Engineer: The target is a bacterial sulfur carrier protein: MVIVKIEPEGQTVEYTKLNTVLQLLNKQGLHHTDTLVIRNGELLTQDEQIRQGDEIELRKVISVG

The starting minibinder is: SPNLSPAQREDVRLLRMLRRKTRARKRRTRRRIRAARNQPFMRRFLKMILRNVKNSLRLLRMQIVHVMGGAGAEEEEAEEEAEEADEDDDD

In silico complex, binder last:
Amino acid sequence: MVIVKIEPEGQTVEYTKLNTVLQLLNKQGLHHTDTLVIRNGELLTQDEQIRQGDEIELRKVISVG
Amino acid sequence: SPNLSPAQREDVRLLRMLRRKTRARKRRTRRRIRAARNQPFMRRFLKMILRNVKNSLRLLRMQIVHVMGGAGAEEEEAEEEAEEADEDDDD
Repeated sequence: MVIVKIEPEGQTVEYTKLNTVLQLLNKQGLHHTDTLVIRNGELLTQDEQIRQGDEIELRKVISVG
Repeated sequence: SPNLSPAQREDVRLLRMLRRKTRARKRRTRRRIRAARNQPFMRRFLKMILRNVKNSLRLLRMQIVHVMGGAGAEEEEAEEEAEEADEDDDD
């Protein structure tokens, strides 16, 4: 089970299985050029793997202007 | 900035920590690219990683500036200029 918290909306989504950050971004309709992906105090790039039990924060960049 | 709420101060601390770690990753990735000069597939892969790391740093700067209301913008721009000067080592 992978737990994903989406900000700034504050939503939490659970996935039975995720393999990569890119897969997660695609499922959420987000793109790596405007989304910070955070796991345990570290930023993940889109090619990195996700493991069972991970808690991930997706932070949409609010002030892109 | 003294105008930040406790939640905003914690957010800035997180963002600055992420920026420090990501800058370290950028430097390590650049060193790996230079060390892989005889490995063209590894260099291509590492350059892809470097591009993603650079994008993450730009997003982090934008978020830090946003949360701080522009208080750190001058310092952030100076640091970015220094790092950009080091980015063209791709032979």

Analyst: Every structure and binding outcome here is computed, and none is measured.

Engineer: What does H66K do in the binder's second helix?

Analyst: It is predicted to be neutral, so the starting design remains the template, the design on which variants are built. H66 has no stable partner on the target, and lysine only grazes the target's I62.

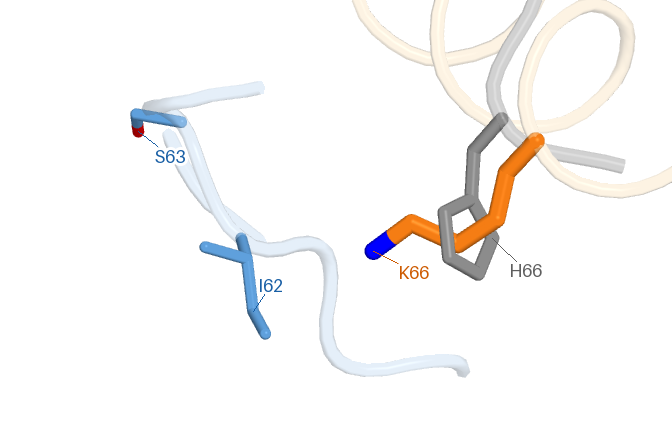
H66K near target I62 and S63, with the old side chain in gray, the new one in orange and target residues in blue. Only one of the repeated predictions is pictured each time, with dashes for its possible hydrogen bonds; some don't hold up in repeat predictions, and the text doesn't count them.

Engineer: And K21F, in the first helix?

Analyst: Computed binding goes down, and the template keeps its lysine. K21 donates a hydrogen bond to the backbone of target G41. A phenyl ring has no donor and only brushes that glycine, so it probably gives up a polar contact for little in return.

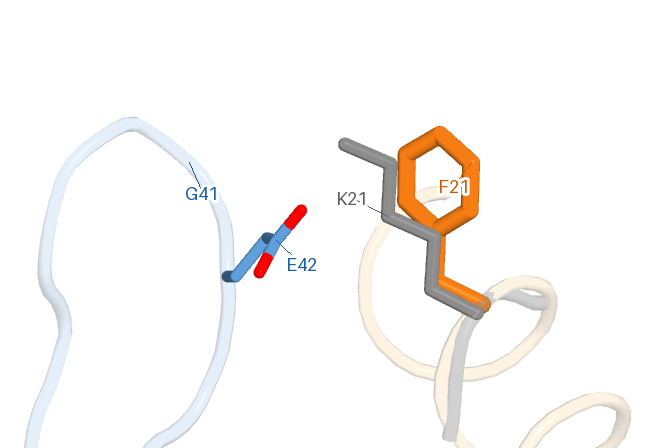
K21F beside target G41 and E42.

Engineer: How does L60A fare in the second helix?

Analyst: It is a poorer predicted binder and is dropped. Leucine rests against target L36 and L43, a hydrophobic patch that alanine's lone methyl hardly reaches. The bond from binder K21 to target G41 also disappears. The patch seems to need a longer side chain to cover it.

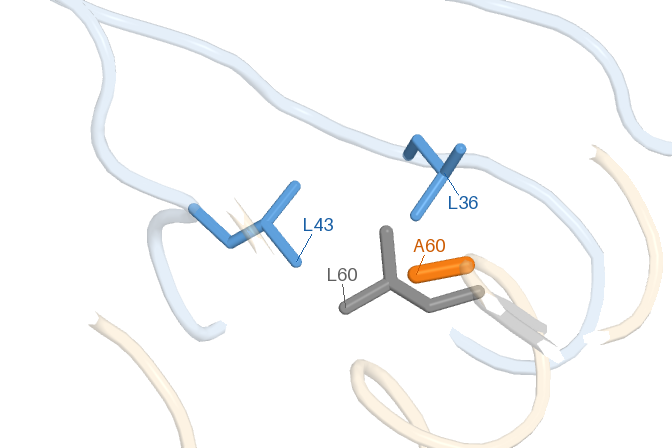
L60A with target L36 and L43.

Engineer: What about T22W, in the first helix?

Analyst: That is predicted to be deleterious, so threonine stays. Tryptophan does lie against target L43, which threonine only skims. However, binder L18 and K21 lose their contacts with target G41, and binder N52 loses target T45. The bulky ring may gain its own contact by displacing others.

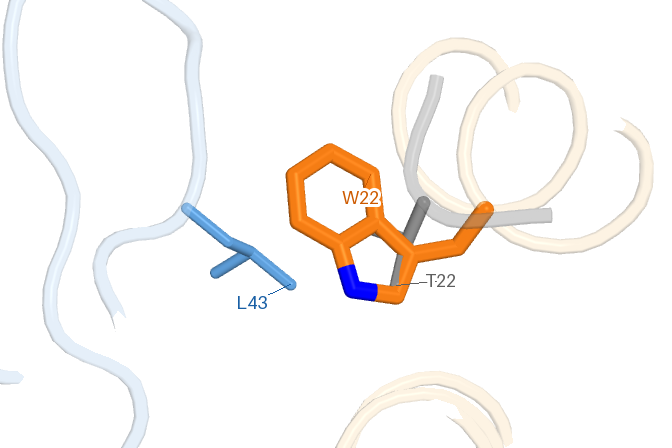
T22W next to target L43.

Engineer: Suppose the first helix takes L15F and R25F together.

Analyst: Computed binding is about level, and neither is adopted. F15 settles against target R59, which leucine scarcely meets. F25, though, gives up arginine's salt bridge to target E48 and finds no replacement, while binder N52 loses its packing with target T45. A gain and a loss may cancel, but this variant cannot separate them.

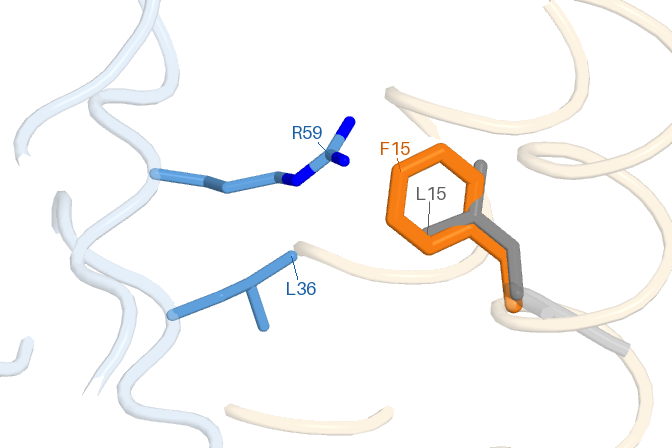
L15F with target L36 and R59.

Engineer: What happens with L14F, in the same helix?

Analyst: It is predicted to boost binding and enters the template. Leucine makes only glancing contact with target R59, whereas phenylalanine packs against both I38 and R59. A broad ring plausibly suits the surface formed by isoleucine and the long arginine side chain. Binder R25 also gains a hydrogen bond to target T45.

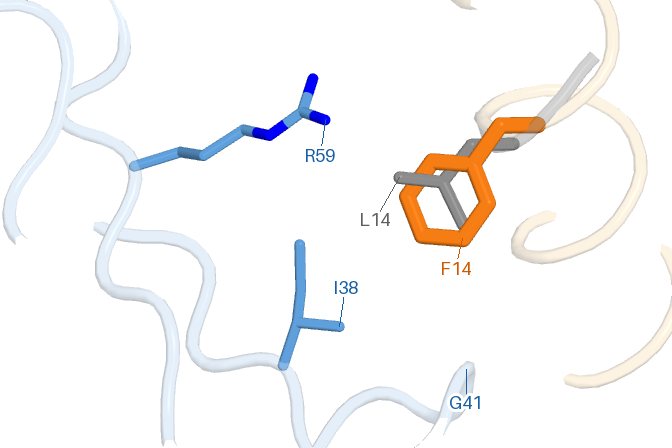
L14F among target I38, G41 and R59.

Engineer: How about N52S with Q63T, both in the second helix?

Analyst: Computed binding goes down sharply, and the pair is discarded. Serine is shorter than asparagine and nearly loses touch with target T45, and the bond from binder R25 to that threonine goes too. T63 packs against target L36 as glutamine does. The contacts point toward position 52, but either substitution could contribute.

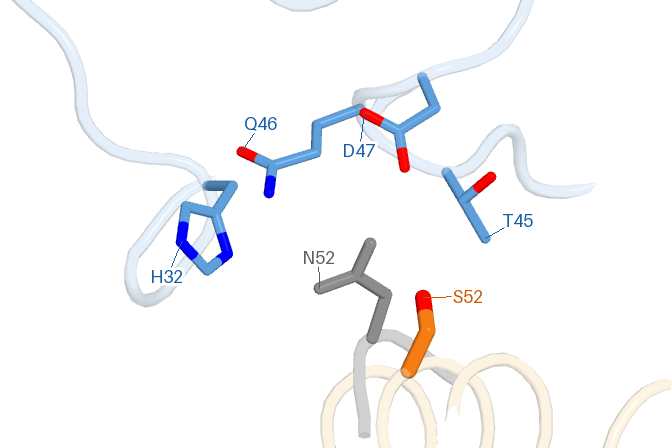
N52S near target H32, T45, Q46 and D47.

Engineer: And F14L combined with N52K?

Analyst: This is a far poorer predicted binder, so the template is unchanged. The variant has no reliable placement on the target, leaving its contacts unknown. It removes the ring that lies on target I38 and R59 and puts a positive charge where asparagine meets target T45. Undoing L14F probably costs something, but lysine's share is not isolated.

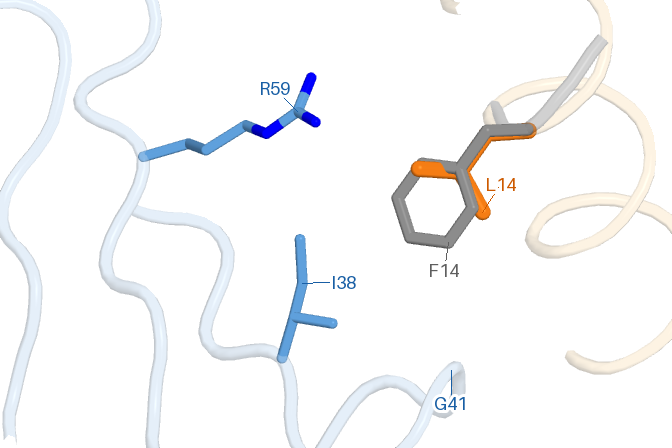
F14L with target I38, G41 and R59, the variant overlaid on the earlier design's pose.

Engineer: Does K26R, in the first helix, change anything?

Analyst: It is predicted to be tolerated, without a benefit, and is not kept. Neither side chain engages the target steadily, and the positive charge is preserved, which fits the lack of change.

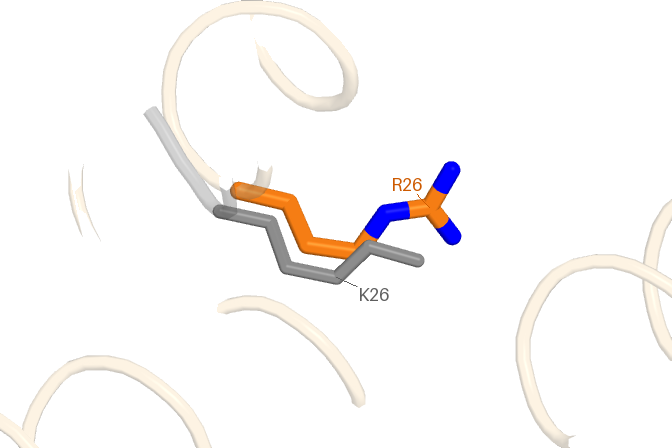
K26R, with no target residue near enough to draw.

Engineer: What of K21P in the first helix plus L59A in the second?

Analyst: Together they are predicted to diminish binding, and both are left behind. L59 nestles among target T33, D34, T35, L36 and V61, while alanine retains only faint contacts. Proline loses lysine's light touch on target G41 and E42 and may distort the helix. Nearby packing rearranges, and binder N55 and R58 lose hydrogen bonds to the target backbone. Neither substitution can be blamed alone.

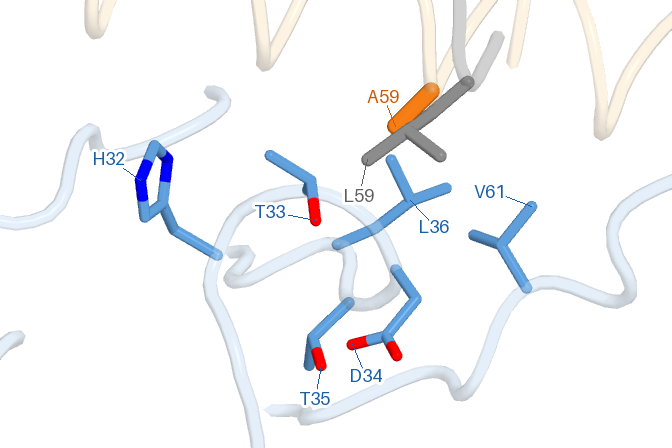
L59A facing target H32 through L36 and V61.

Engineer: What does N55G do in the second helix?

Analyst: Computed binding falls, so asparagine is retained. Its amide hydrogen-bonds to the backbone of target H32, and glycine has no side chain to replace that link. Glycine's flexibility may also weaken the helix.

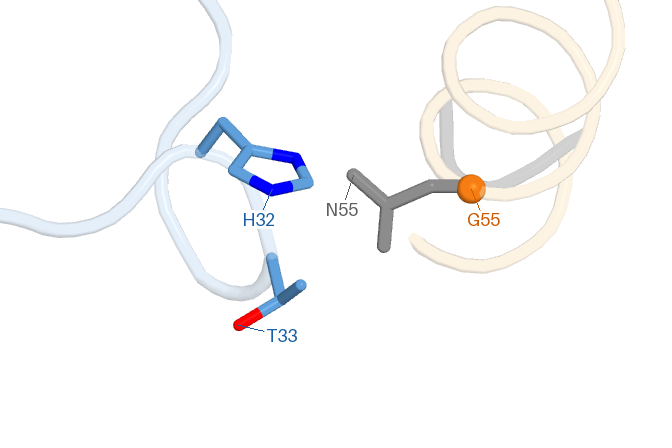
N55G beside target H32 and T33.

Engineer: And N52E by itself?

Analyst: That substitution is predicted to be beneficial and is carried forward. Where asparagine packs against target T45, glutamate reaches H32, T45 and Q46, and hydrogen-bonds to both the backbone and side chain of Q46. Its extra length and two acceptor oxygens seem to suit this loop. Elsewhere, binder F45 gains contact with target D47, while binder Q63 loses its packing with target L36.

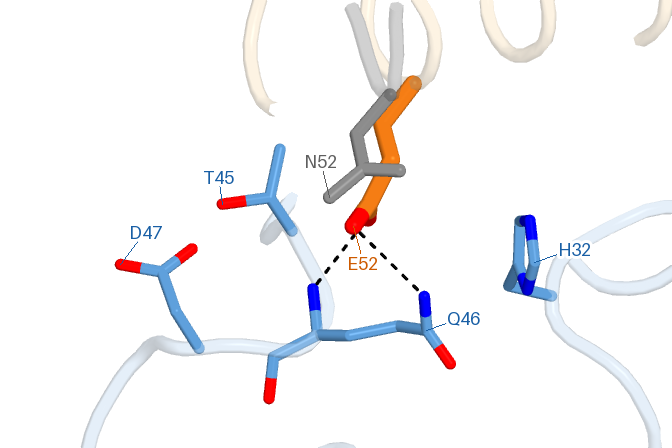
N52E with target H32, T45, Q46 and D47.

Engineer: How does the new template respond to L60Q?

Analyst: The substitution is predicted to be very damaging and is rejected. No dependable bound arrangement emerges. Glutamine is roughly leucine's size, but would bring a polar amide to target L36 and L43. Taken with L60A, this suggests the position needs hydrophobic character as well as bulk.

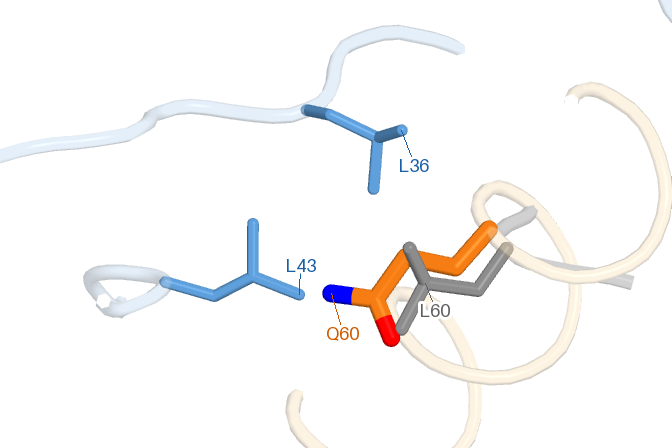
L60Q near target L36 and L43, the variant superimposed on the earlier design's pose.

Engineer: What about L18D, in the first helix?

Analyst: Computed binding drops steeply, and leucine stays. L18 lies against target I38, G41 and E42, whereas the aspartate variant cannot be positioned with confidence. A likely reason is that it removes hydrophobic packing while placing a negative charge near the target's acidic E42.

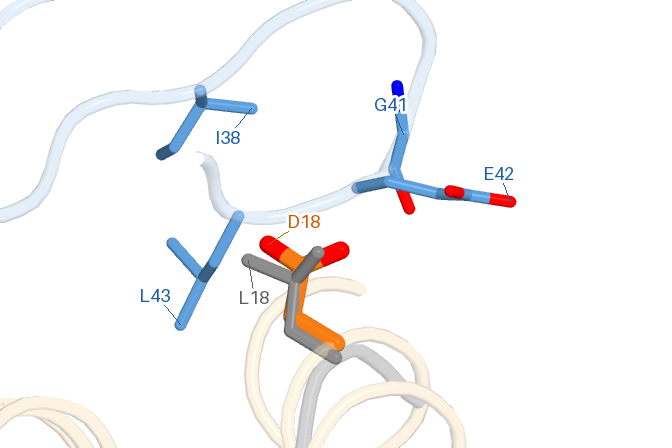
L18D with target I38, G41, E42 and L43, the variant laid over the earlier design's pose.

Engineer: And L60M together with M62L, in the second helix?

Analyst: This variant is a better predicted binder and becomes the template. M60, flexible and still hydrophobic, preserves the packing against target L36 and L43. L62 only brushes target V61 and I62, where methionine rests on V61 and S63. Farther away, binder R25 gains a hydrogen bond to the backbone of target L43 and packs against T45, and binder I49 meets target D47, although binder L18 loses target G41. The benefit may come from a subtle reseating of the helices, and cannot be assigned to either substitution.

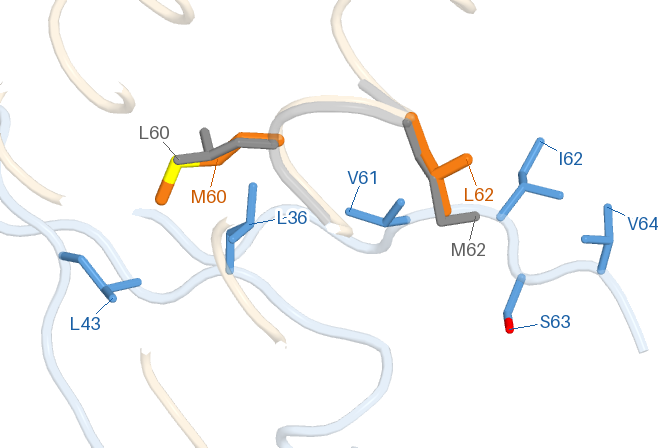
L60M and M62L with target L36, L43 and V61 through V64.

Engineer: What does S56L do in that helix?

Analyst: It is predicted to diminish binding, so serine remains. Both side chains contact target L43. With leucine, binder F14 loses its packing against target G41 and R59, and binder R25 loses its bond to the target's L43 backbone, though binder L18, K21 and Q63 regain contacts. The larger side chain may shift the binder, but this mixed exchange does not clearly explain the decline.

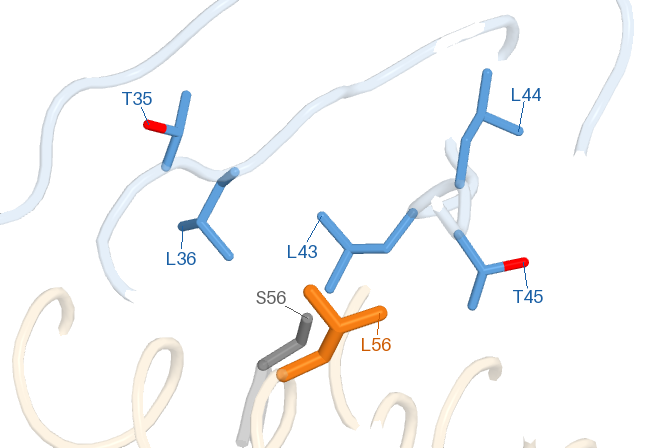
S56L among target T35, L36, L43, L44 and T45.

Engineer: Back in the first helix, how does K21I fare?

Analyst: It makes a much poorer predicted binder and is set aside. In this template, lysine only skims target N40, G41 and E42, and the variant has no trustworthy docked position. Such light contacts do not account for so large a loss. Lysine's charge may complement target E42, and beta-branched isoleucine may fit the helix less well.

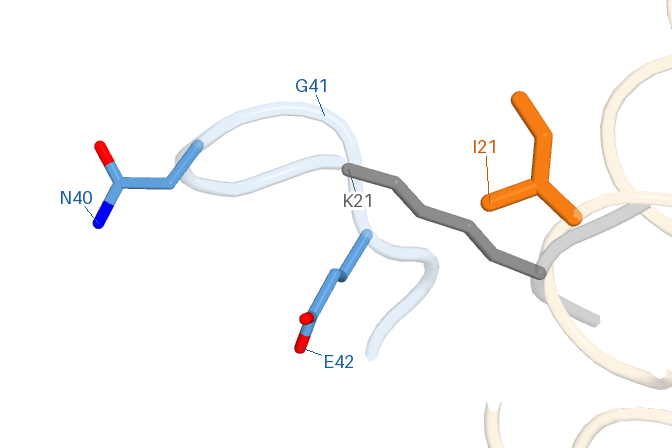
K21I beside target N40, G41 and E42.

Engineer: What if K21R is paired with H66K?

Analyst: The pair is predicted to be strongly deleterious, and neither is kept. R21 loses lysine's light contacts with the target loop, while K66 bonds to the backbone of target T33, where histidine has no steady partner. That may reflect a shifted binding pose. H66K alone is neutral on the starting design, which casts suspicion on arginine, but the template differs now. Keeping a positive charge at 21 is no guarantee.

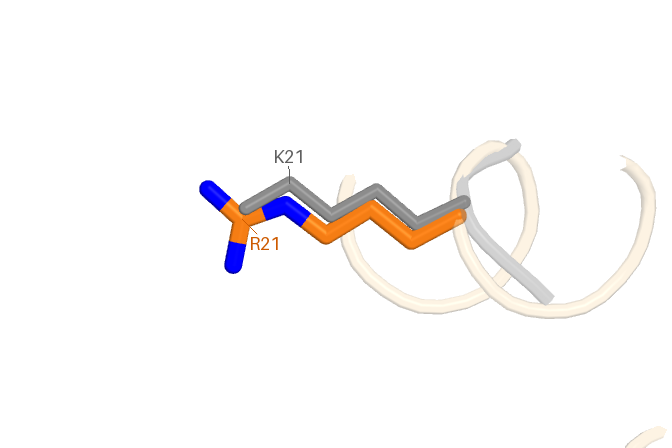
K21R, with the old binder overlaid on the new pose and no target residue close enough to draw.

Engineer: And I49V, in the second helix?

Analyst: Computed binding is essentially unchanged, and the template keeps isoleucine. I49 packs against target T45 and D47, which the shorter valine only just reaches. That packing on a polar surface apparently contributes little.

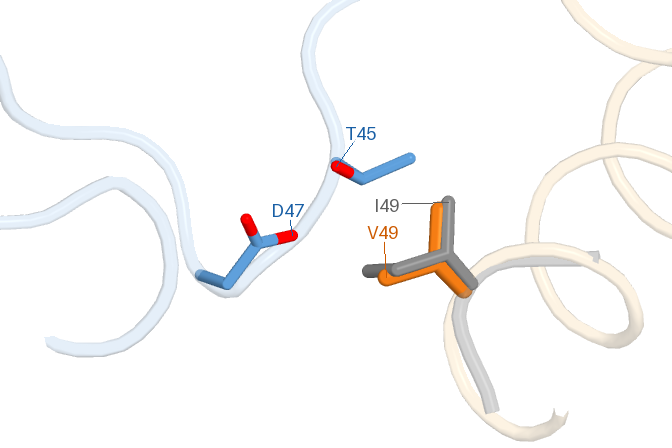
I49V next to target T45 and D47.

Engineer: Which design comes out best overall?

Analyst: The one carrying L14F, N52E, L60M and M62L. It is a far better predicted binder than the start, with a confidently modelled interface. Its sequence is: SPNLSPAQREDVRFLRMLRRKTRARKRRTRRRIRAARNQPFMRRFLKMILREVKNSLRLMRLQIVHVMGGAGAEEEEAEEEAEEADEDDDD

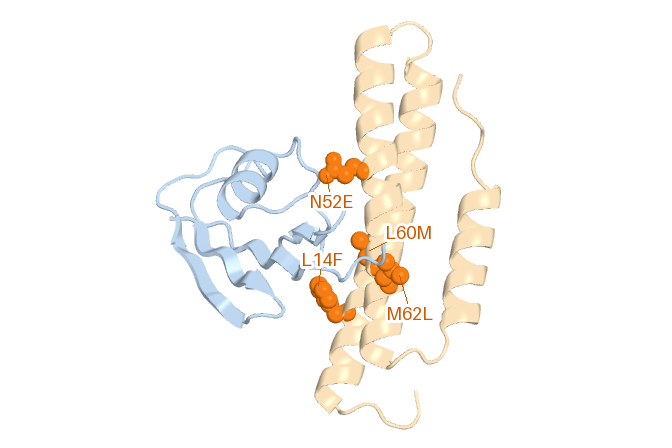
The whole final complex, with the target in pale blue, the binder in pale orange and side chains that differ from the start as orange spheres.

Engineer: What does this target want from a binder?

Analyst: The predictions favor hydrophobic contacts from both helices: an aromatic ring at 14 against target I38 and R59, leucine at 18 on target I38, and methionine or leucine at 60 over target L36 and L43. Binder L59 covers target T33 through L36 and V61, though its contribution is never isolated.

Around these, they favor polar side chains that reach the target's loops: glutamate at 52 for target Q46, and asparagine at 55 for the backbone of target H32. The best model also holds salt bridges from binder D11 to target R59 and from binder R25 to target E48.

They favor keeping lysine at 21, and disfavor a negative charge at 18, a tiny or polar side chain at 60, glycine at 55, and bulky hydrophobic replacements at 22 or 56.